The target was the Nudix hydrolase domain of the zebrafish (Danio rerio) m7GpppN-mRNA hydrolase NUDT17.

Target sequence: SRGVDVGVAVLLQSANQKLLLTRRASSLRSFPNVWVPPGGHVELDEKLLDAGLRELLEETGLNLSPDEICSRLLGLWESVYPPMLTIGLPKRHHIVTYILLKSSQTHLQIQASLRPDPAEVSACVWVDADLVKAVVSAVDGEKECVQIPADL

Starting nanobody, numbered sequentially along the chain: QVQLVESGGGSVQAGGSLRLSCAASGRTSSIDIMAWFRQAPGKERENVAVITLKDGGTYYAESVKGRFTISRDNAKNTVYLQMNSLKPEDTAVYYCAALRIPRGPPPFLGLQIYWGQGTQVTVSS

Predicted starting complex, target first:
């Protein structure tokens, strides 16, 4: 049978325009050592922003209240598994929602508050929004890719 | 499997120049982006310059704009970082990185990053 998995990814942007990426711990079963925005699975009856804030807290220790940030829904990444090139229907349909969280703190101020959970995150890096634009540009026009606004 | 070998690091006086090179080998056809990162003691690794292999677009950190230039020699699978007008705050280990964007599940926008060994750049006043 088919199912839909819903995830959330948080693009946390500092006041000086840096974005946080986390490296998935080497002990994780799926995609160890891959750099991702903080995020994860959206739980039953959980709102998307709440899921994003929960995953951010769990992975990085950052406890951001909605009053301290400005949030914006950017778009979706959608994929199917297995691909539709074979006989039969895909068994899984994956949707990831991307949420931009703008903080009033600089990346150095946020970094001082980071408490990464080593079971989930092995390292953190701050990247310019231009790296994220380069990543989006590299996949632009490919099937099953999200369109992220240029003003990100 | 991608292997990256950096060269060109060293010590230089403030105001000087250095050129870093990064030779890539192995399964390079799947690489989407080449980049230079740096890491000063006690700080997180940060990106410095990025080049997209699809269209040659370049992007720079604000702290290095106008002073650093990333470039690529397609024939040699080599990426360069020209560093001019160096400042003591540019002192760091510089890492070449090759970035692959996985396609397919899971649907997160993820990056596989292949790192070089790093090369020390020291700028003295």
């Amino acid at each position: 049978s088919r199912g839909v998995d819903v995830g959330v990814a948080v693009l946390l942007q500092s006041a000086n325009q840096k974005l946080l990426l986390t490296r998935r711990a080497s002990s994780l079963r799926s995609f160890p050592n891959v750099w991702v925005p903080p995020g994860g699975h959206v739980e039953l009856d959980e709102k998307l922003l709440d899921a994003g804030l929960r995953e951010l807290l769990e992975e990085t220790g950052l406890n951001l209240s909605p009053d301290e940030i400005c949030s914006r829904l950017l778009g979706l990444w959608e994929s199917v598994y297995p691909p539709m090139l074979t006989i039969g229907l895909p068994k899984r349909h994956h949707i990831v929602t991307y949420i931009l969280l703008k903080s009033s703190q600089t990346h150095l101020q946020i970094q001082a508050s980071l408490r990464p959970d080593p079971a989930e995150v092995s390292a953190c890096v701050w990247v310019d929004a231009d790296l994220v634009k380069a990543v989006v540009s590299a996949v632009d026009g490919e099937k099953e890719c999200v369109q992220i606004p240029a003003d990100l | 499997q991608v292997q990256l070998v950096e060269s060109g690091g060293g010590s230089v006086q403030a105001g000087g120049s250095l050129r870093l090179s990064c030779a890539a080998s192995g399964r390079t056809s799947s690489i989407d982006i080449m980049a230079w990162f740096r890491q000063a003691p006690g700080k997180e690794r940060e990106n410095v310059a990025v080049i997209t292999l699809k269209d040659g677009g370049t992007y720079y950190a604000e702290s290095v704009k106008g002073r650093f230039t990333i470039s690529r020699d397609n024939a040699k699978n080599t990426v360069y970082l020209q560093m001019n007008s160096l400042k003591p705050e540019d002192t760091a280990v510089y890492y070449c990185a090759a970035l692959r964007i996985p396609r397919g599940p899971p649907p997160f926008l993820g990056l596989q990053i292949y790192w070089g060994q790093g090369t020390q750049v020291t700028v003295s006043s």

Nothing was measured here: all structures and effects on binding are computed predictions.

The first mutant was Tyr59Arg+Arg103Trp. In the binder, Tyr59 of CDR2 rested on target Ala134, and Arg103 of CDR3 formed a salt bridge with target Glu142. The predicted effect on affinity was strongly detrimental. No reliable pose emerged. Losing the charge pair may have mattered, but the two replacements could not be judged separately.

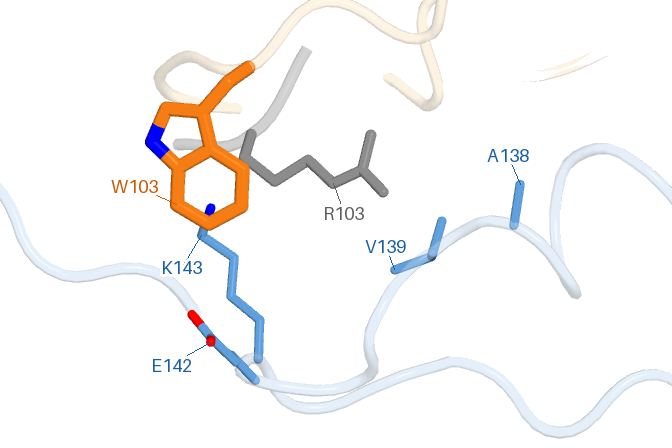
Arg103Trp near target Val139 and Glu142, with the old side chain gray, the new one orange and target residues blue. Dashes in these pictures mark polar contacts in a single prediction; some don't hold up in repeat predictions, and the text doesn't count them.

Leu111Tyr changed a CDR3 residue that lay against target Val135 and shared a backbone hydrogen bond with target Trp35. The variant showed much poorer predicted binding. It could not be placed with confidence, so no contacts explained the loss. Perhaps the loop, in this sequence context, could not accommodate the larger ring.

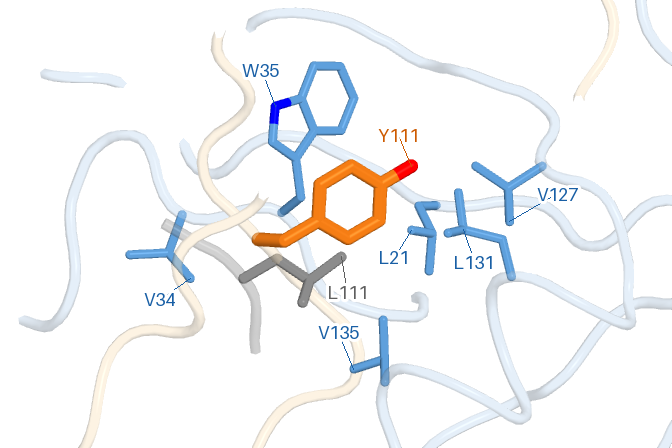
Leu111Tyr among target Leu21, Trp35 and Val135.

Arg103Val+Ile113Phe replaced the salt-bridging arginine and a CDR3 isoleucine that leaned on target Trp35. This mutant was predicted to be a far worse binder than the baseline, still the starting design. Its binding mode was unresolved. Valine cannot pair with a carboxylate and phenylalanine might crowd the tryptophan, so either could have been responsible.

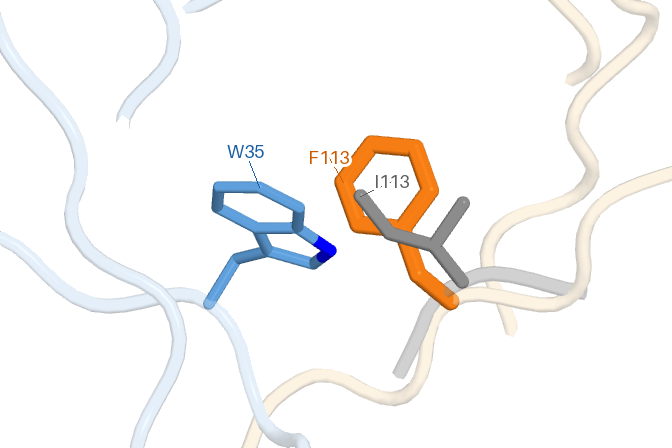
Ile113Phe beside target Trp35, with the variant laid onto the earlier pose.

Leu99Gln+Leu111Glu made two CDR3 leucines polar. Leu99 only grazed target Leu131, while Leu111 met target Trp35 and Val135. The expected effect on affinity was severely detrimental. No dependable complex was obtained. Burying a charge among nonpolar side chains was a plausible cost, although the glutamate was not tested alone.

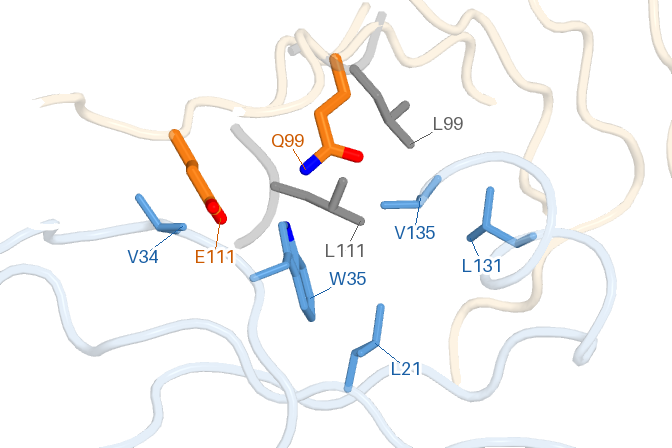
Leu99Gln+Leu111Glu laid onto the earlier pose, near target Trp35, Leu131 and Val135.

Gly110Ile added a branched side chain where CDR3 brushed target Val34, Trp35 and Val36. The variant showed poorer computed binding. Ile110 packed against both valines, and binder Glu44 and Leu99 gained contact with target Trp126 and Leu131, respectively. These gains did not explain the loss; possibly the loop needed the backbone freedom of glycine.

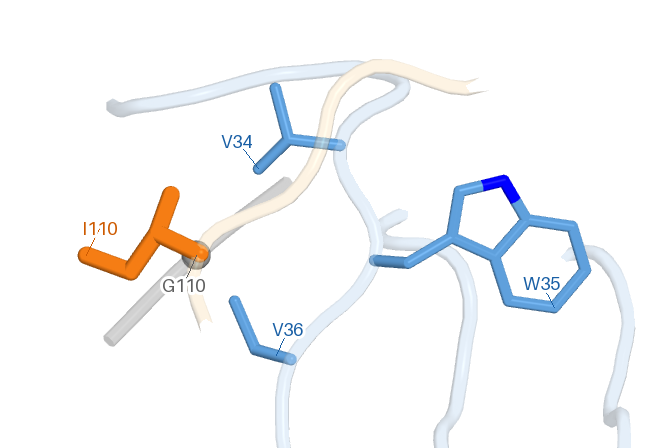
Gly110Ile alongside target Val34, Trp35 and Val36.

Ile33Leu+Pro107Tyr altered two loops. Ile33 in CDR1 sat on target Ala134 and Val135, while Pro107 in CDR3 had no lasting target contact. The mutant was modelled as a better binder than the baseline and took its place. Leu33 kept both helix contacts and added target Ala138. Tyr107 lay against target Arg24 and Val36 and hydrogen-bonded to the backbone of Gly39. A ring with a hydroxyl offers both packing and polar bonding, which probably helped, though the leucine may have contributed too.

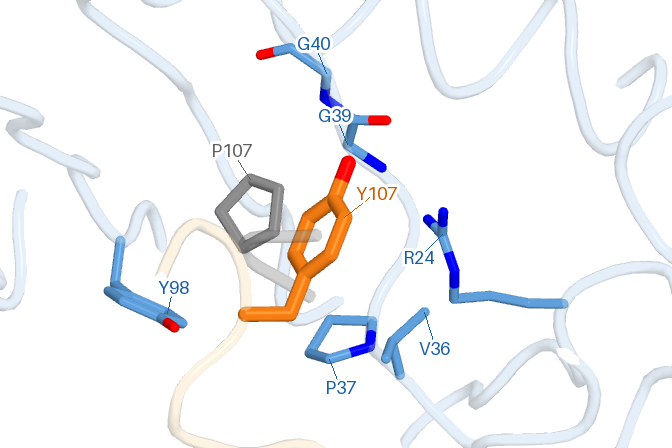
Pro107Tyr near target Arg24, Val36 and Gly39, with the old binder laid onto the new pose.

Tyr107Asp exchanged that ring, with its contacts to target Arg24, Val36 and Gly39, for a short acid. The computed effect on affinity was strongly detrimental. Asp107 only skimmed target Val96 and Tyr98, and binder Phe108 left target Trp77, although binder Tyr59 gained target Asp130. Aspartate was probably too short and too costly to desolvate here.

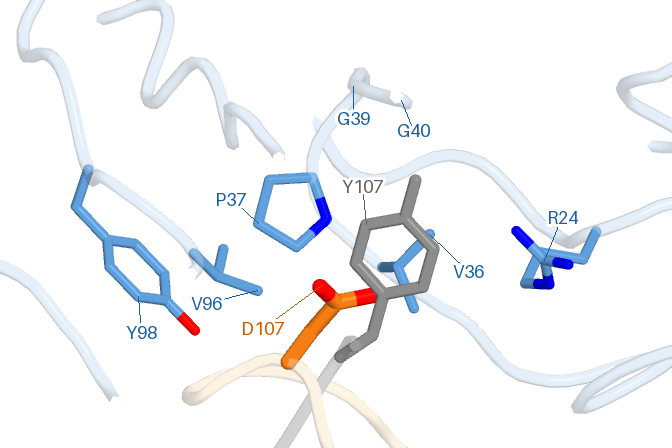
Tyr107Asp with target Arg24, Val36, Gly39, Val96 and Tyr98.

Tyr107Pro+Leu109Ala removed the same ring and shortened a CDR3 leucine that rested on target Tyr98. The variant showed far poorer predicted binding. It had no trustworthy pose. Because the starting design had docked with Pro107, the lost leucine bulk was a reasonable suspect, alongside the lost tyrosine contacts.

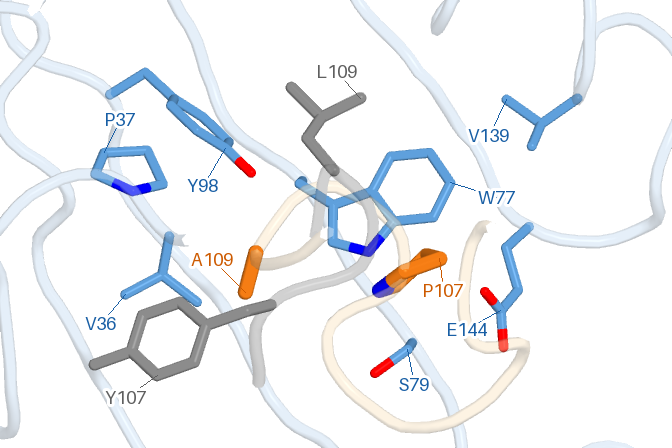
Tyr107Pro+Leu109Ala near target Val36, Trp77 and Tyr98.

Tyr59Leu+Arg103Ser again replaced the binder's partners for target Ala134 and Glu142. This mutant was expected to be a much worse binder than the baseline. Its placement was uncertain. Serine has neither the reach nor the charge of arginine, and leucine lacks the flat face of tyrosine; either deficit could have mattered.

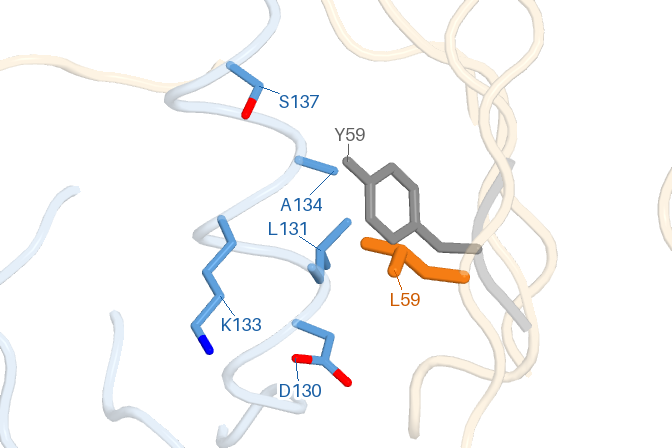
Tyr59Leu facing target Asp130, Lys133 and Ala134.

Thr52Gly+Leu109Gln changed a CDR2 threonine in light contact with target Ala134 and the leucine on target Tyr98. The modelled effect on affinity was heavily detrimental. No convincing pose was found. The result fitted a need for a large nonpolar residue at binder position 109, but glycine might also have loosened CDR2.

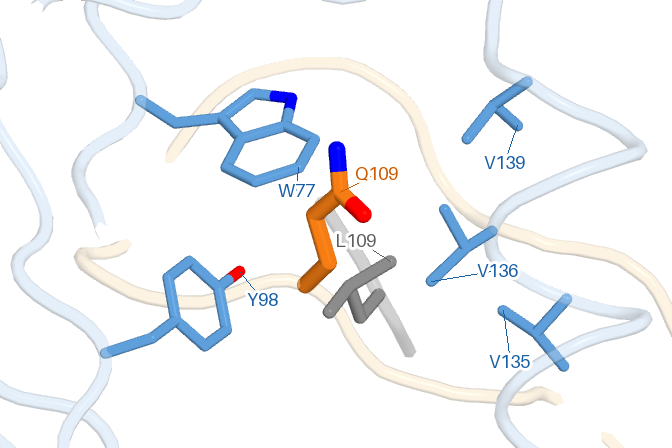
Leu109Gln among target Trp77, Tyr98 and Val135.

Val50Ile+Gly104Gln enlarged a CDR2 valine seated on target Leu131 and Ala134, and a CDR3 glycine with no persistent partner. The variant showed much poorer modelled binding. With no reliable complex to inspect, crowding against the helix and a restricted CDR3 turn remained only guesses.

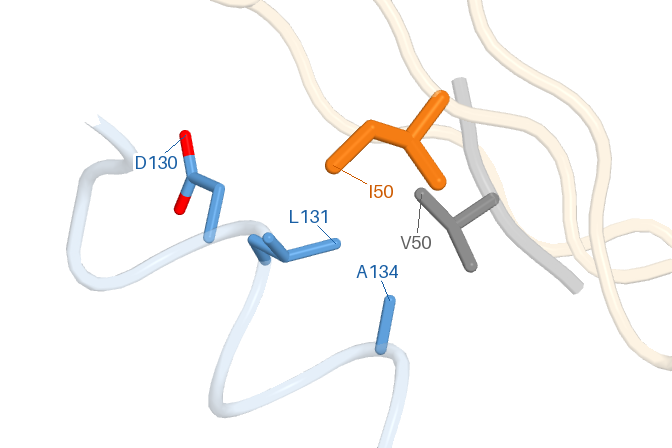
Val50Ile beside target Asp130, Leu131 and Ala134.

Gly104Val+Phe108His replaced the same glycine and a CDR3 phenylalanine that touched target Trp77. The mutant was predicted to be a worse binder than the baseline. Val104 reached target Arg24 and Phe31, and His108 met Trp77 and Val96. However, binder Leu109 traded target Tyr98 for Val139, and binder Leu111 lost target Val135. The new contacts may have displaced more valuable ones further along the loop.

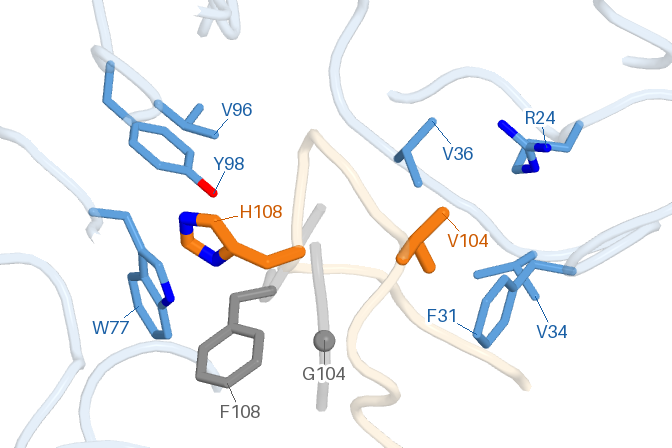
Gly104Val+Phe108His with target Arg24, Phe31, Trp77 and Val96.

Arg103Met+Pro105Ala changed the arginine paired with target Glu142 and a CDR3 proline nestled against target Ser79, Tyr81 and His94. The predicted effect on affinity was detrimental. Met103 found no stable partner, Ala105 moved to target Phe31, and binder Tyr107 lost target Arg24. Binder Phe108 gained target Tyr98 and Val136, apparently too little to offset the missing salt bridge and proline packing.

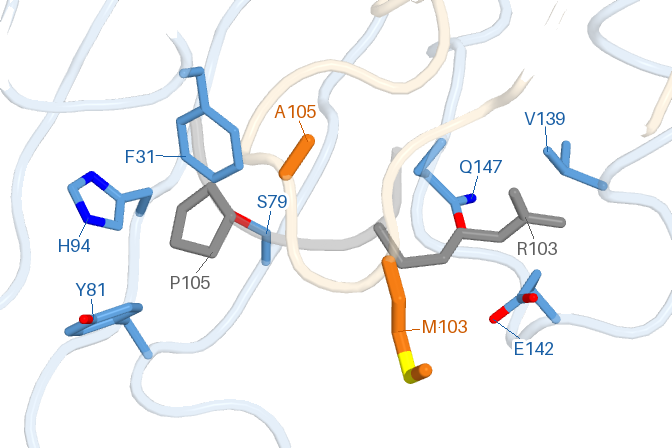
Arg103Met+Pro105Ala near target Phe31, Tyr81, His94 and Glu142.

Thr52Val+Asp55Asn changed the chemistry of two CDR2 residues while roughly preserving their shapes. They had made only glancing contact with target Ala134 and Ser137, respectively. The variant showed better predicted binding and became the baseline. Val52 settled onto target Ala134, Ser137 and Ala138, and Asn55 hydrogen-bonded to Ser137, although binder Tyr107 lost target Arg24 and binder Phe108 lost target Trp77. A methyl in place of a hydroxyl probably suited the alanine-rich helix face, and the amide may have suited the serine, but their shares were not separated.

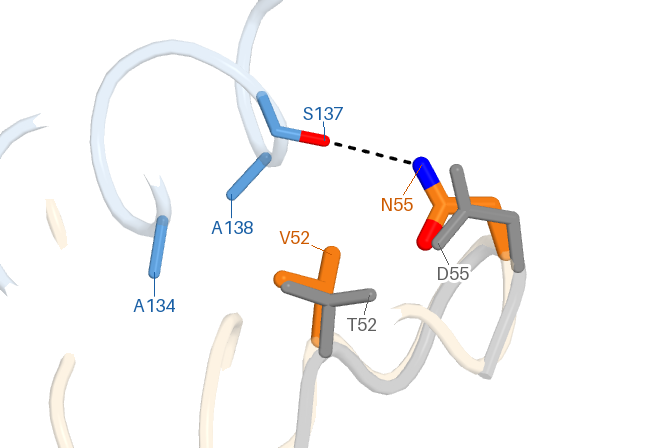
Thr52Val+Asp55Asn against target Ala134, Ser137 and Ala138.

Leu111Tyr was then made on this baseline, where the leucine still touched target Val135 and bonded to the backbone of Trp35. The mutant was computed to be a better binder than the baseline and was kept. Tyr111 preserved both interactions and added packing against target Leu21 and Trp35. Elsewhere, binder Arg103 packed against target Glu142, binder Tyr107 made a backbone hydrogen bond to target Ser79, and binder Leu109 reached target Val132, while binder Ile113 left Trp35. The same replacement had been strongly unfavorable in the starting design, so its value depended on the intervening changes. They may have seated the binder in a way that made room for the ring.

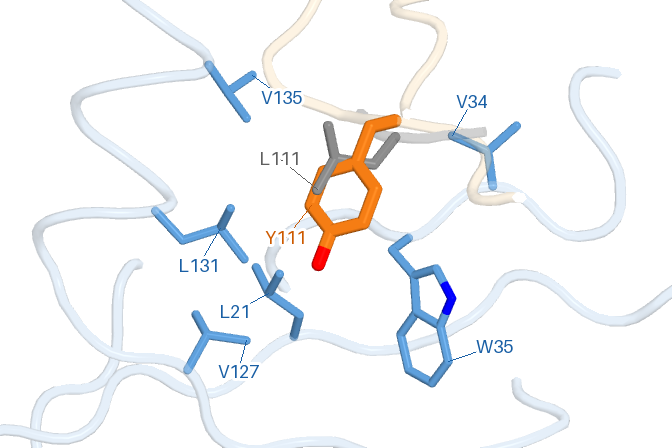
Leu111Tyr with target Leu21, Trp35, Val127 and Val135.

The best design overall carried Ile33Leu+Thr52Val+Asp55Asn+Pro107Tyr+Leu111Tyr and was predicted to bind far better than the starting nanobody.

Final sequence: QVQLVESGGGSVQAGGSLRLSCAASGRTSSIDLMAWFRQAPGKERENVAVIVLKNGGTYYAESVKGRFTISRDNAKNTVYLQMNSLKPEDTAVYYCAALRIPRGPPYFLGYQIYWGQGTQVTVSS

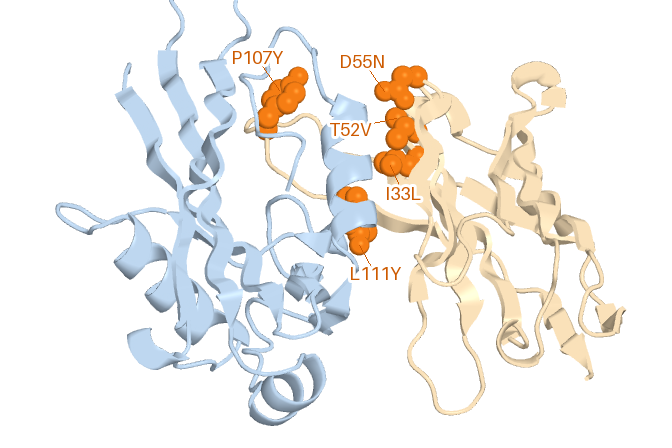
The whole final complex, with the target pale blue, the binder pale orange and side chains that differ from the start as orange spheres.

The predictions favored a binder that covered two largely nonpolar areas. On the target helix bearing Ala134, Val135 and Ala138, they favored aliphatic side chains at binder positions 33, 50 and 52, flanked by Tyr59 and a neutral Asn55, with Lys54 bonding to the target backbone. In CDR3, they favored tyrosine at 107, which ended against target Ser79 and Cys145; leucine at 109, against target Trp77 and Tyr98; and, once the other replacements were present, tyrosine at 111, against target Leu21 and Trp35. These three binder residues also made backbone hydrogen bonds to target strands.

The predictions also supported keeping binder Arg103 opposite target Glu142 and binder Pro105 on target Tyr81, although these, like Val50, Tyr59 and Leu109, were only replaced in double mutants. They disfavored mutants with acids at binder positions 107 or 111, a small or polar residue at 109, or side chains in place of Gly104 and Gly110, even where those side chains added contacts.